Binding a mixed polar and hydrophobic surface on a DUF4314 domain

How do you cover exposed valine and phenylalanine side chains when they sit among acids, amides, an arginine and backbone groups that all need polar partners? That is the problem posed by this site on a DUF4314 domain-containing protein from Actinomycetota, a patch of strands bordered by loops and a little helix. The binder is an antibody Fv. All structures and outcomes here come from computation, with nothing measured.

Target sequence: MDAQGARLLAARIRAGVSIGMRIELVGDAGEDTGLCAGDRGVVDQIDDRGHVVVNWDRGFVHEIDPERTPFRPLAA

Starting Fv: VH: QVQLVQSGAEVKKPGASVKVSCKAFGYTFTSYAIHWVRQAPGQGLEWVGWILPSNGLTRYAQKFQGRVTMTRDTSISTAYMELSRLRSDDTAVYYCARAWSFTGDQQLDYWGQGTMVTVSS VL: DIQMTQSPSSVSASVGDRVTIACQASQSIRNWLNWYQQRPGKAPQLLIYKAKKLQSGVPSRFSGSGSGTDFTLTINSLQPEDFATYYCQQAWEAPLTFGGGTKLEIK

HC and LC mark the binder's heavy and light chain residues, and each chain is numbered sequentially. Every round is compared with the parent sequence, meaning the best design up to that point.

Round 1. Following HC Thr103Gly, the target is predicted to be bound about as well as by the parent sequence. This CDR-H3 threonine only grazes target His62, and glycine makes similarly faint contact with target Val61 and His62. The side chain seems to contribute little, and the mutation is not kept.

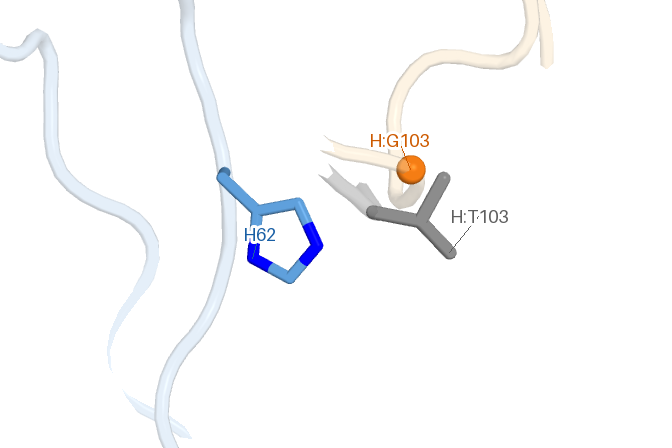
HC Thr103Gly near target His62, with the old side chain in gray, the new residue in orange and the target in blue. Dashes in these pictures mark polar contacts in a single prediction; only those that persist from model to model count as bonds in the text.

Round 2. After HC Arg59Lys, the predicted affinity is lower. In CDR-H2, the arginine hydrogen-bonds to target Asn55 and the backbone of target Trp56 and Asp57, while resting against target Gly59. The lysine variant cannot be placed reliably. Since the charge is preserved, the likely loss is the reach and spread of donors that a guanidinium group provides. Arginine stays.

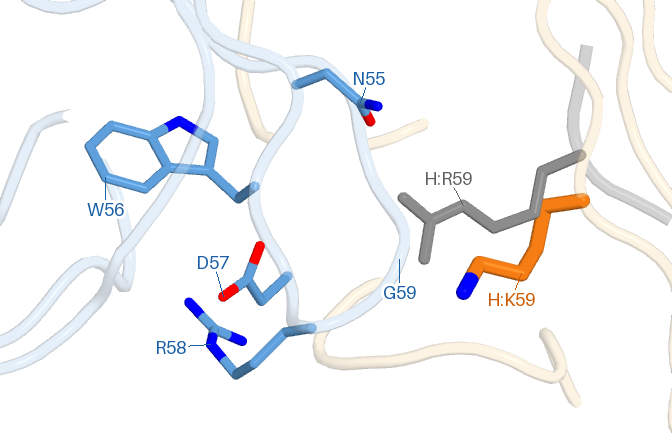
HC Arg59Lys beside target Asn55 through Gly59.

Round 3. Relative to the parent sequence, HC Ser54Asp makes the modelled interaction weaker. This CDR-H2 serine just brushes target Gln45, and the variant has no dependable bound structure. Repulsion from nearby target Asp44 is a plausible but unconfirmed cause. Serine is retained.

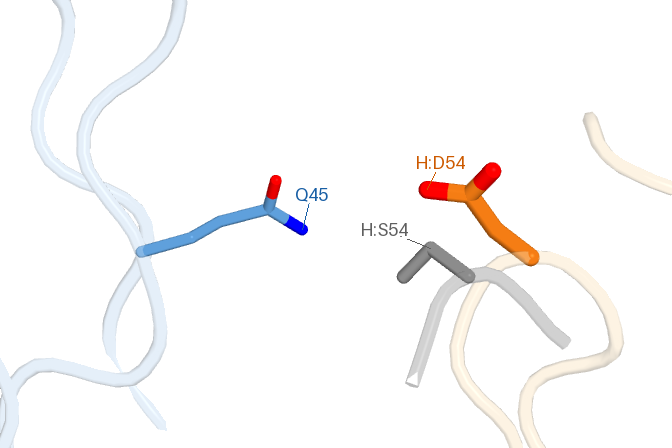
HC Ser54Asp near target Gln45.

Round 4. Taken on its own, HC Phe102His appears binding-neutral in the prediction. The CDR-H3 phenylalanine lies against target Val53 and Val61, whereas the histidine makes a backbone hydrogen bond to target His62. A polar contact may be compensating for lost hydrophobic packing. The parent sequence is unchanged.

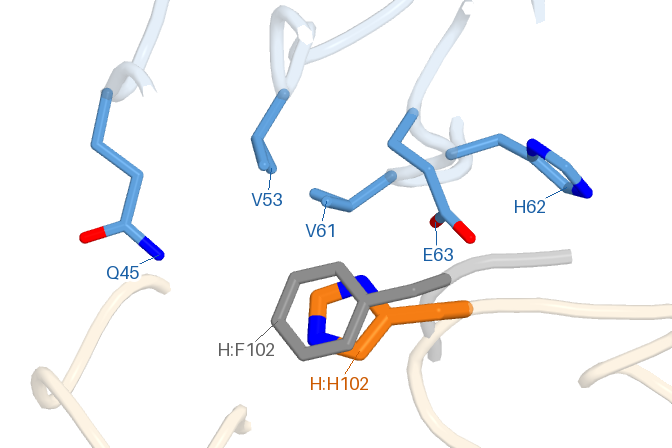
HC Phe102His among target Val53, Val61, His62 and Glu63.

Round 5. After HC Arg59Leu + LC Trp32Ser, the Fv is expected to bind more loosely. Leucine cannot supply the arginine's hydrogen bonds, and serine lacks the broad CDR-L1 ring that covers target Asp32, Thr33 and Gly34. No convincing complex emerges, and either loss could be responsible. Both mutations are dropped.

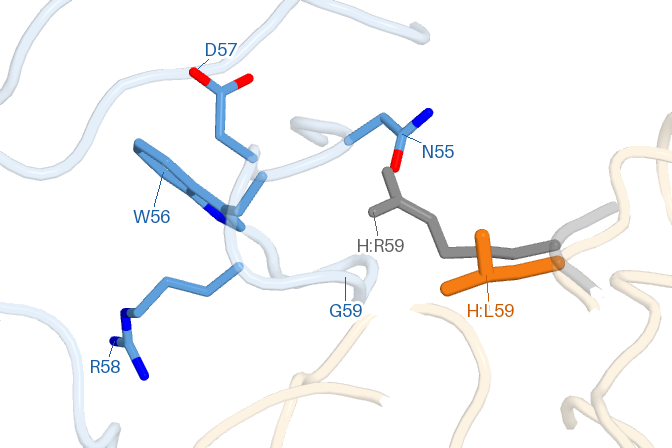
HC Arg59Leu beside target Asn55 through Gly59.

Round 6. With HC Arg59Tyr + LC Glu93Asp, computed target engagement is reduced. Tyrosine puts a rigid, neutral ring into the arginine's polar network, while aspartate shortens a CDR-L3 side chain that leans on target Arg58. The new contacts are uncertain and the effects cannot be separated. Neither is kept.

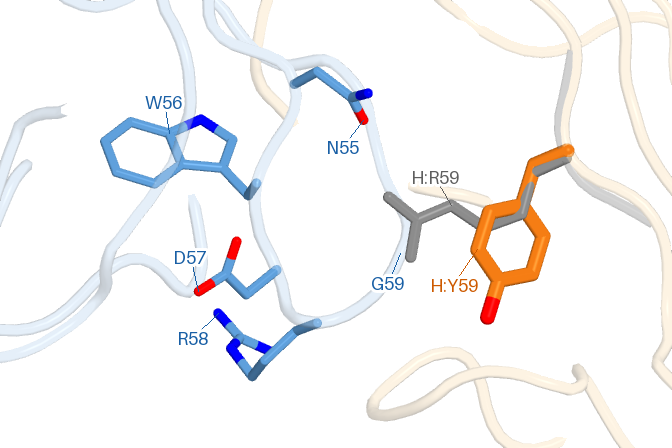
HC Arg59Tyr, laid onto the earlier design's pose, with target Asn55 through Gly59.

Round 7. Following HC Leu57Trp, the target is predicted to be bound less well than by the parent sequence. The CDR-H2 leucine sits against target Asn55. The variant finds no well-defined placement, perhaps because an indole is too bulky for this polar strand surface. Leucine stays.

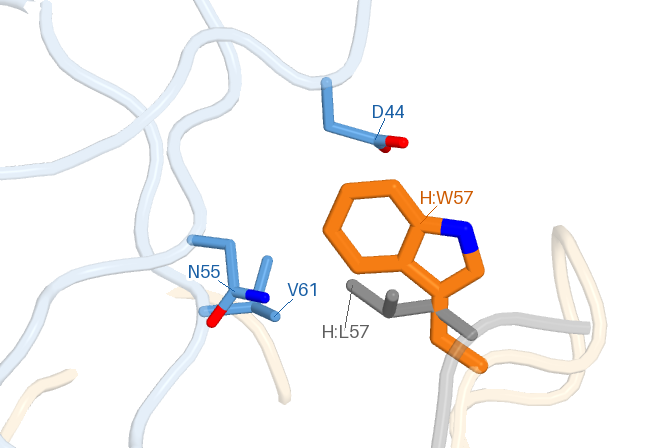
HC Leu57Trp with target Asp44, Asn55 and Val61.

Round 8. After HC Arg59His, the computed affinity is lower, so the mutation is discarded. Its bound geometry is unresolved, but histidine is short and mostly neutral, and probably cannot bridge target Asn55 and the adjoining backbone. Like lysine, leucine and tyrosine, it lacks arginine's combination of length and a flat, donor-rich tip.

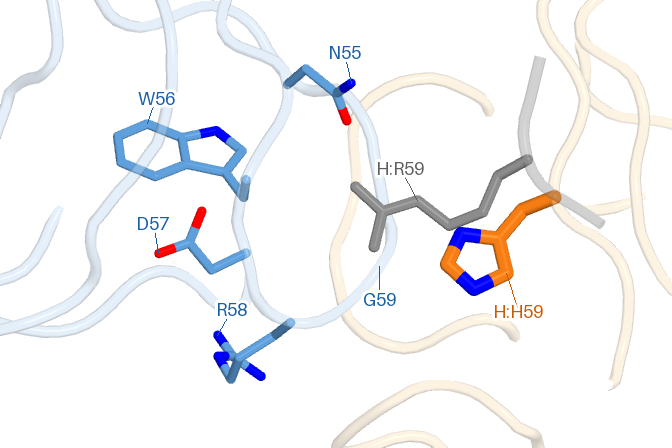
HC Arg59His beside target Asn55 through Gly59.

Round 9. Relative to the parent sequence, HC Leu57Phe weakens the predicted interaction and is set aside. No trustworthy structure shows what replaces leucine's contact with target Asn55. Phenylalanine is still hydrophobic, so this result and the tryptophan one together suggest a problem of size or shape.

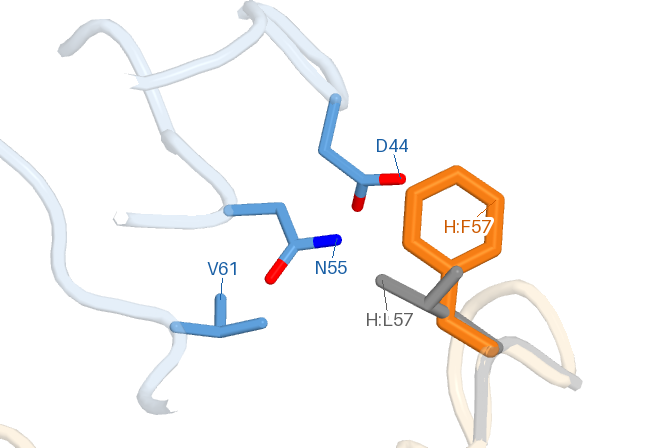
HC Leu57Phe, superimposed on the earlier design's pose, with target Asp44, Asn55 and Val61.

Round 10. Taken on its own, LC Trp92Gln appears to disfavor binding in the model. This CDR-L3 tryptophan lies against target Arg58 and hydrogen-bonds to it through the backbone. Glutamine could in principle keep that bond, which points to the ring as the important loss, although the variant's placement is uncertain. Tryptophan is retained.

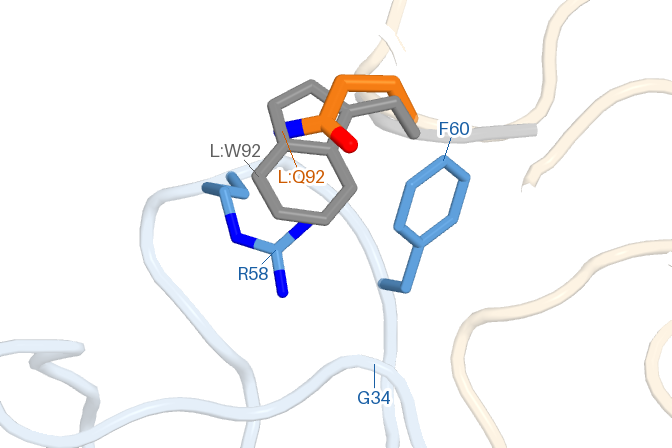
LC Trp92Gln, laid onto the earlier design's pose, with target Gly34, Arg58 and Phe60.

Round 11. After HC Gly104Gln + LC Trp32Asn, the Fv is expected to bind much as before. HC position 104 trades a backbone hydrogen bond to target His62 for packing against target Phe60. The asparagine gives up the tryptophan's broad coverage and only skims target Gly34, while LC Arg30 and LC Trp92 pick up contact with target Cys36. Gains and losses may cancel, and the pair is not carried forward.

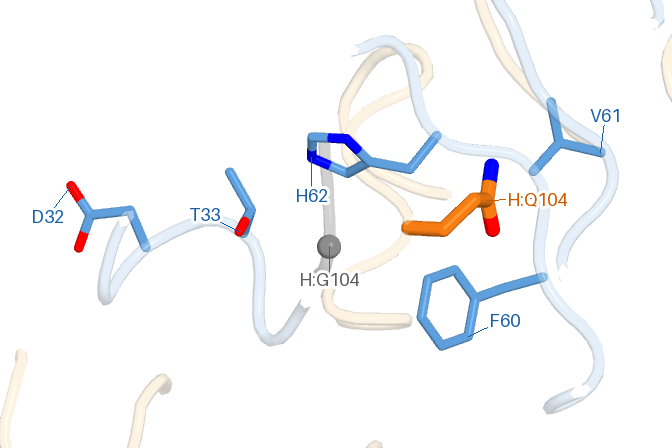
HC Gly104Gln with target Asp32, Thr33 and Phe60 through His62.

Round 12. With HC Ala33Ile, predicted target engagement improves. The CDR-H1 alanine has no consistent contact, whereas isoleucine just reaches target Val61. Meanwhile, HC Arg59 loses its bond to the backbone of target Asp57. The larger aliphatic group may fill space beside the hydrophobic patch, but these contacts alone hardly explain the gain. The mutation joins the parent sequence.

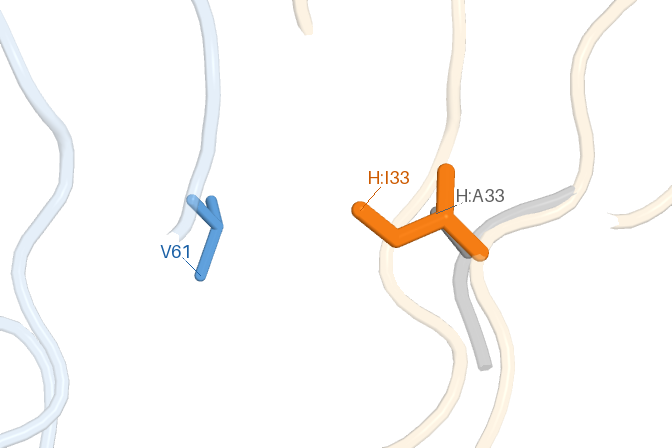
HC Ala33Ile near target Val61.

Round 13. Following LC Leu96Phe, the target is predicted to be bound better than by the parent sequence. Leucine in CDR-L3 contacts target Phe60, and phenylalanine extends that coverage to target Gly59, whose lack of a side chain plausibly lets a flat ring come close. HC Ile33 now settles against target Val61, although LC Lys50 loses its packing and salt bridge with target Asp32. The mutation is carried forward.

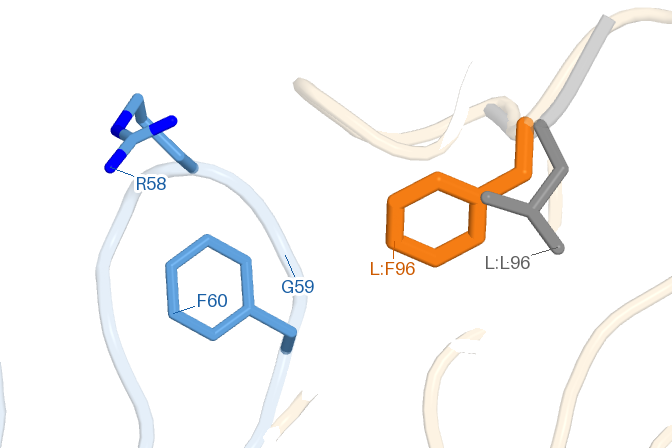
LC Leu96Phe with target Arg58, Gly59 and Phe60.

Round 14. After HC Asn55Ser + HC Thr103Lys, the modelled affinity is higher. The smaller CDR-H2 serine preserves the hydrogen bond to target Asp44 and also fits against target Gln45. Where threonine made only glancing contact, lysine forms a backbone hydrogen bond to target His62. HC Phe102 gains such a bond too, and HC Leu57 reaches target Asp44. Both loops may be seating more closely, but neither mutation can be credited alone. Both are kept.

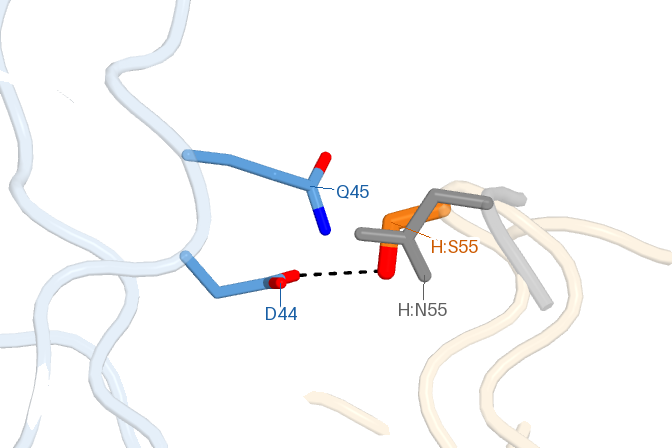
HC Asn55Ser with target Asp44 and Gln45.

Round 15. Relative to the parent sequence, HC Gln106Arg makes the predicted interaction stronger. The CDR-H3 glutamine by now scarcely meets target Phe60. Arginine lies against that ring and hydrogen-bonds to the backbone of target Thr33, apparently outweighing the like charge of nearby target Arg58. Elsewhere, HC Lys103 gains contact with target Glu63, and LC Trp92 with target Cys36. Backbone bonds from HC Phe102 to target His62 and from HC Gly104 to target Val61 disappear, as does LC Trp32's contact with target Asp32. This becomes the parent sequence.

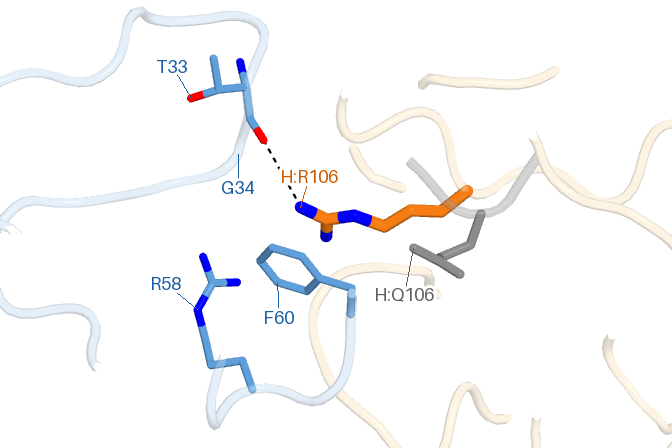
HC Gln106Arg with target Thr33, Gly34, Arg58 and Phe60.

Round 16. Taken as a pair, HC Leu57Ser + HC Lys103Arg appears binding-neutral in the model. Serine exchanges leucine's packing against target Asp44 and Asn55 for a hydrogen bond to that aspartate. Arginine keeps the contact with target Glu63 and adds a salt bridge, and HC Trp50 reaches target Asn55. The new polar bonds may only repay the lost packing and the cost of shedding water. Neither mutation is adopted.

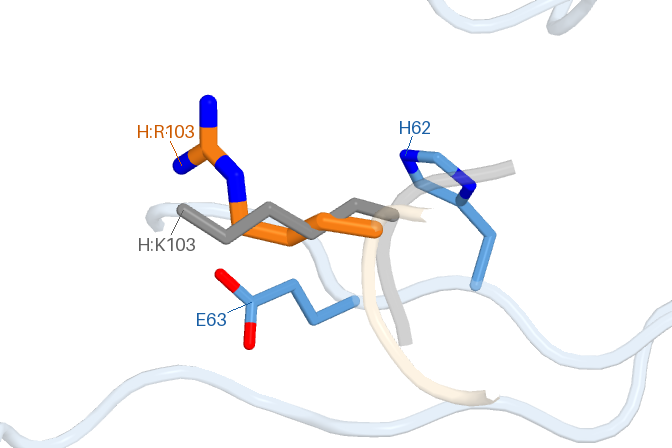
HC Lys103Arg with target His62 and Glu63.

The best design of the series is the one from round 15, carrying HC Ala33Ile + HC Asn55Ser + HC Thr103Lys + HC Gln106Arg + LC Leu96Phe. It is predicted to bind far better than the starting Fv, and its interface is modelled with confidence.

Final Fv: VH: QVQLVQSGAEVKKPGASVKVSCKAFGYTFTSYIIHWVRQAPGQGLEWVGWILPSSGLTRYAQKFQGRVTMTRDTSISTAYMELSRLRSDDTAVYYCARAWSFKGDRQLDYWGQGTMVTVSS VL: DIQMTQSPSSVSASVGDRVTIACQASQSIRNWLNWYQQRPGKAPQLLIYKAKKLQSGVPSRFSGSGSGTDFTLTINSLQPEDFATYYCQQAWEAPFTFGGGTKLEIK

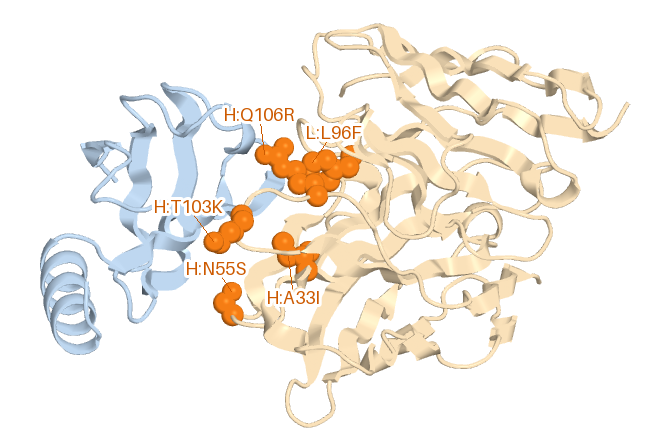
The whole final complex, with the target in pale blue, the binder in pale orange and the side chains that differ from the start as orange spheres.

So what does this target want? At the center, the predictions favor hydrophobic cover over target Gly59, Phe60 and Val61, supplied by aromatic HC Trp50 and LC Phe96 and aliphatic HC Ile33 and HC Leu52. Around that patch they favor arginines at HC 59 and HC 106, long enough to pack while bonding to the target backbone. Target Arg58 is held by the ring of LC Trp92, by LC Glu93 and by the backbone of LC Ala94. Small hydroxyl side chains at HC 54 and HC 55 suit target Gln45 and Asp44, though the latter serine was tested only in a pair. HC 102 and HC 103 look more tolerant.

The predictions argue against replacing HC Arg59, even with lysine, and against an aromatic ring at HC 57, an aspartate at HC 54 or giving up the ring at LC 92. They also give little reason to chase salt bridges here, since one variant improves while losing one and another stays level while gaining one.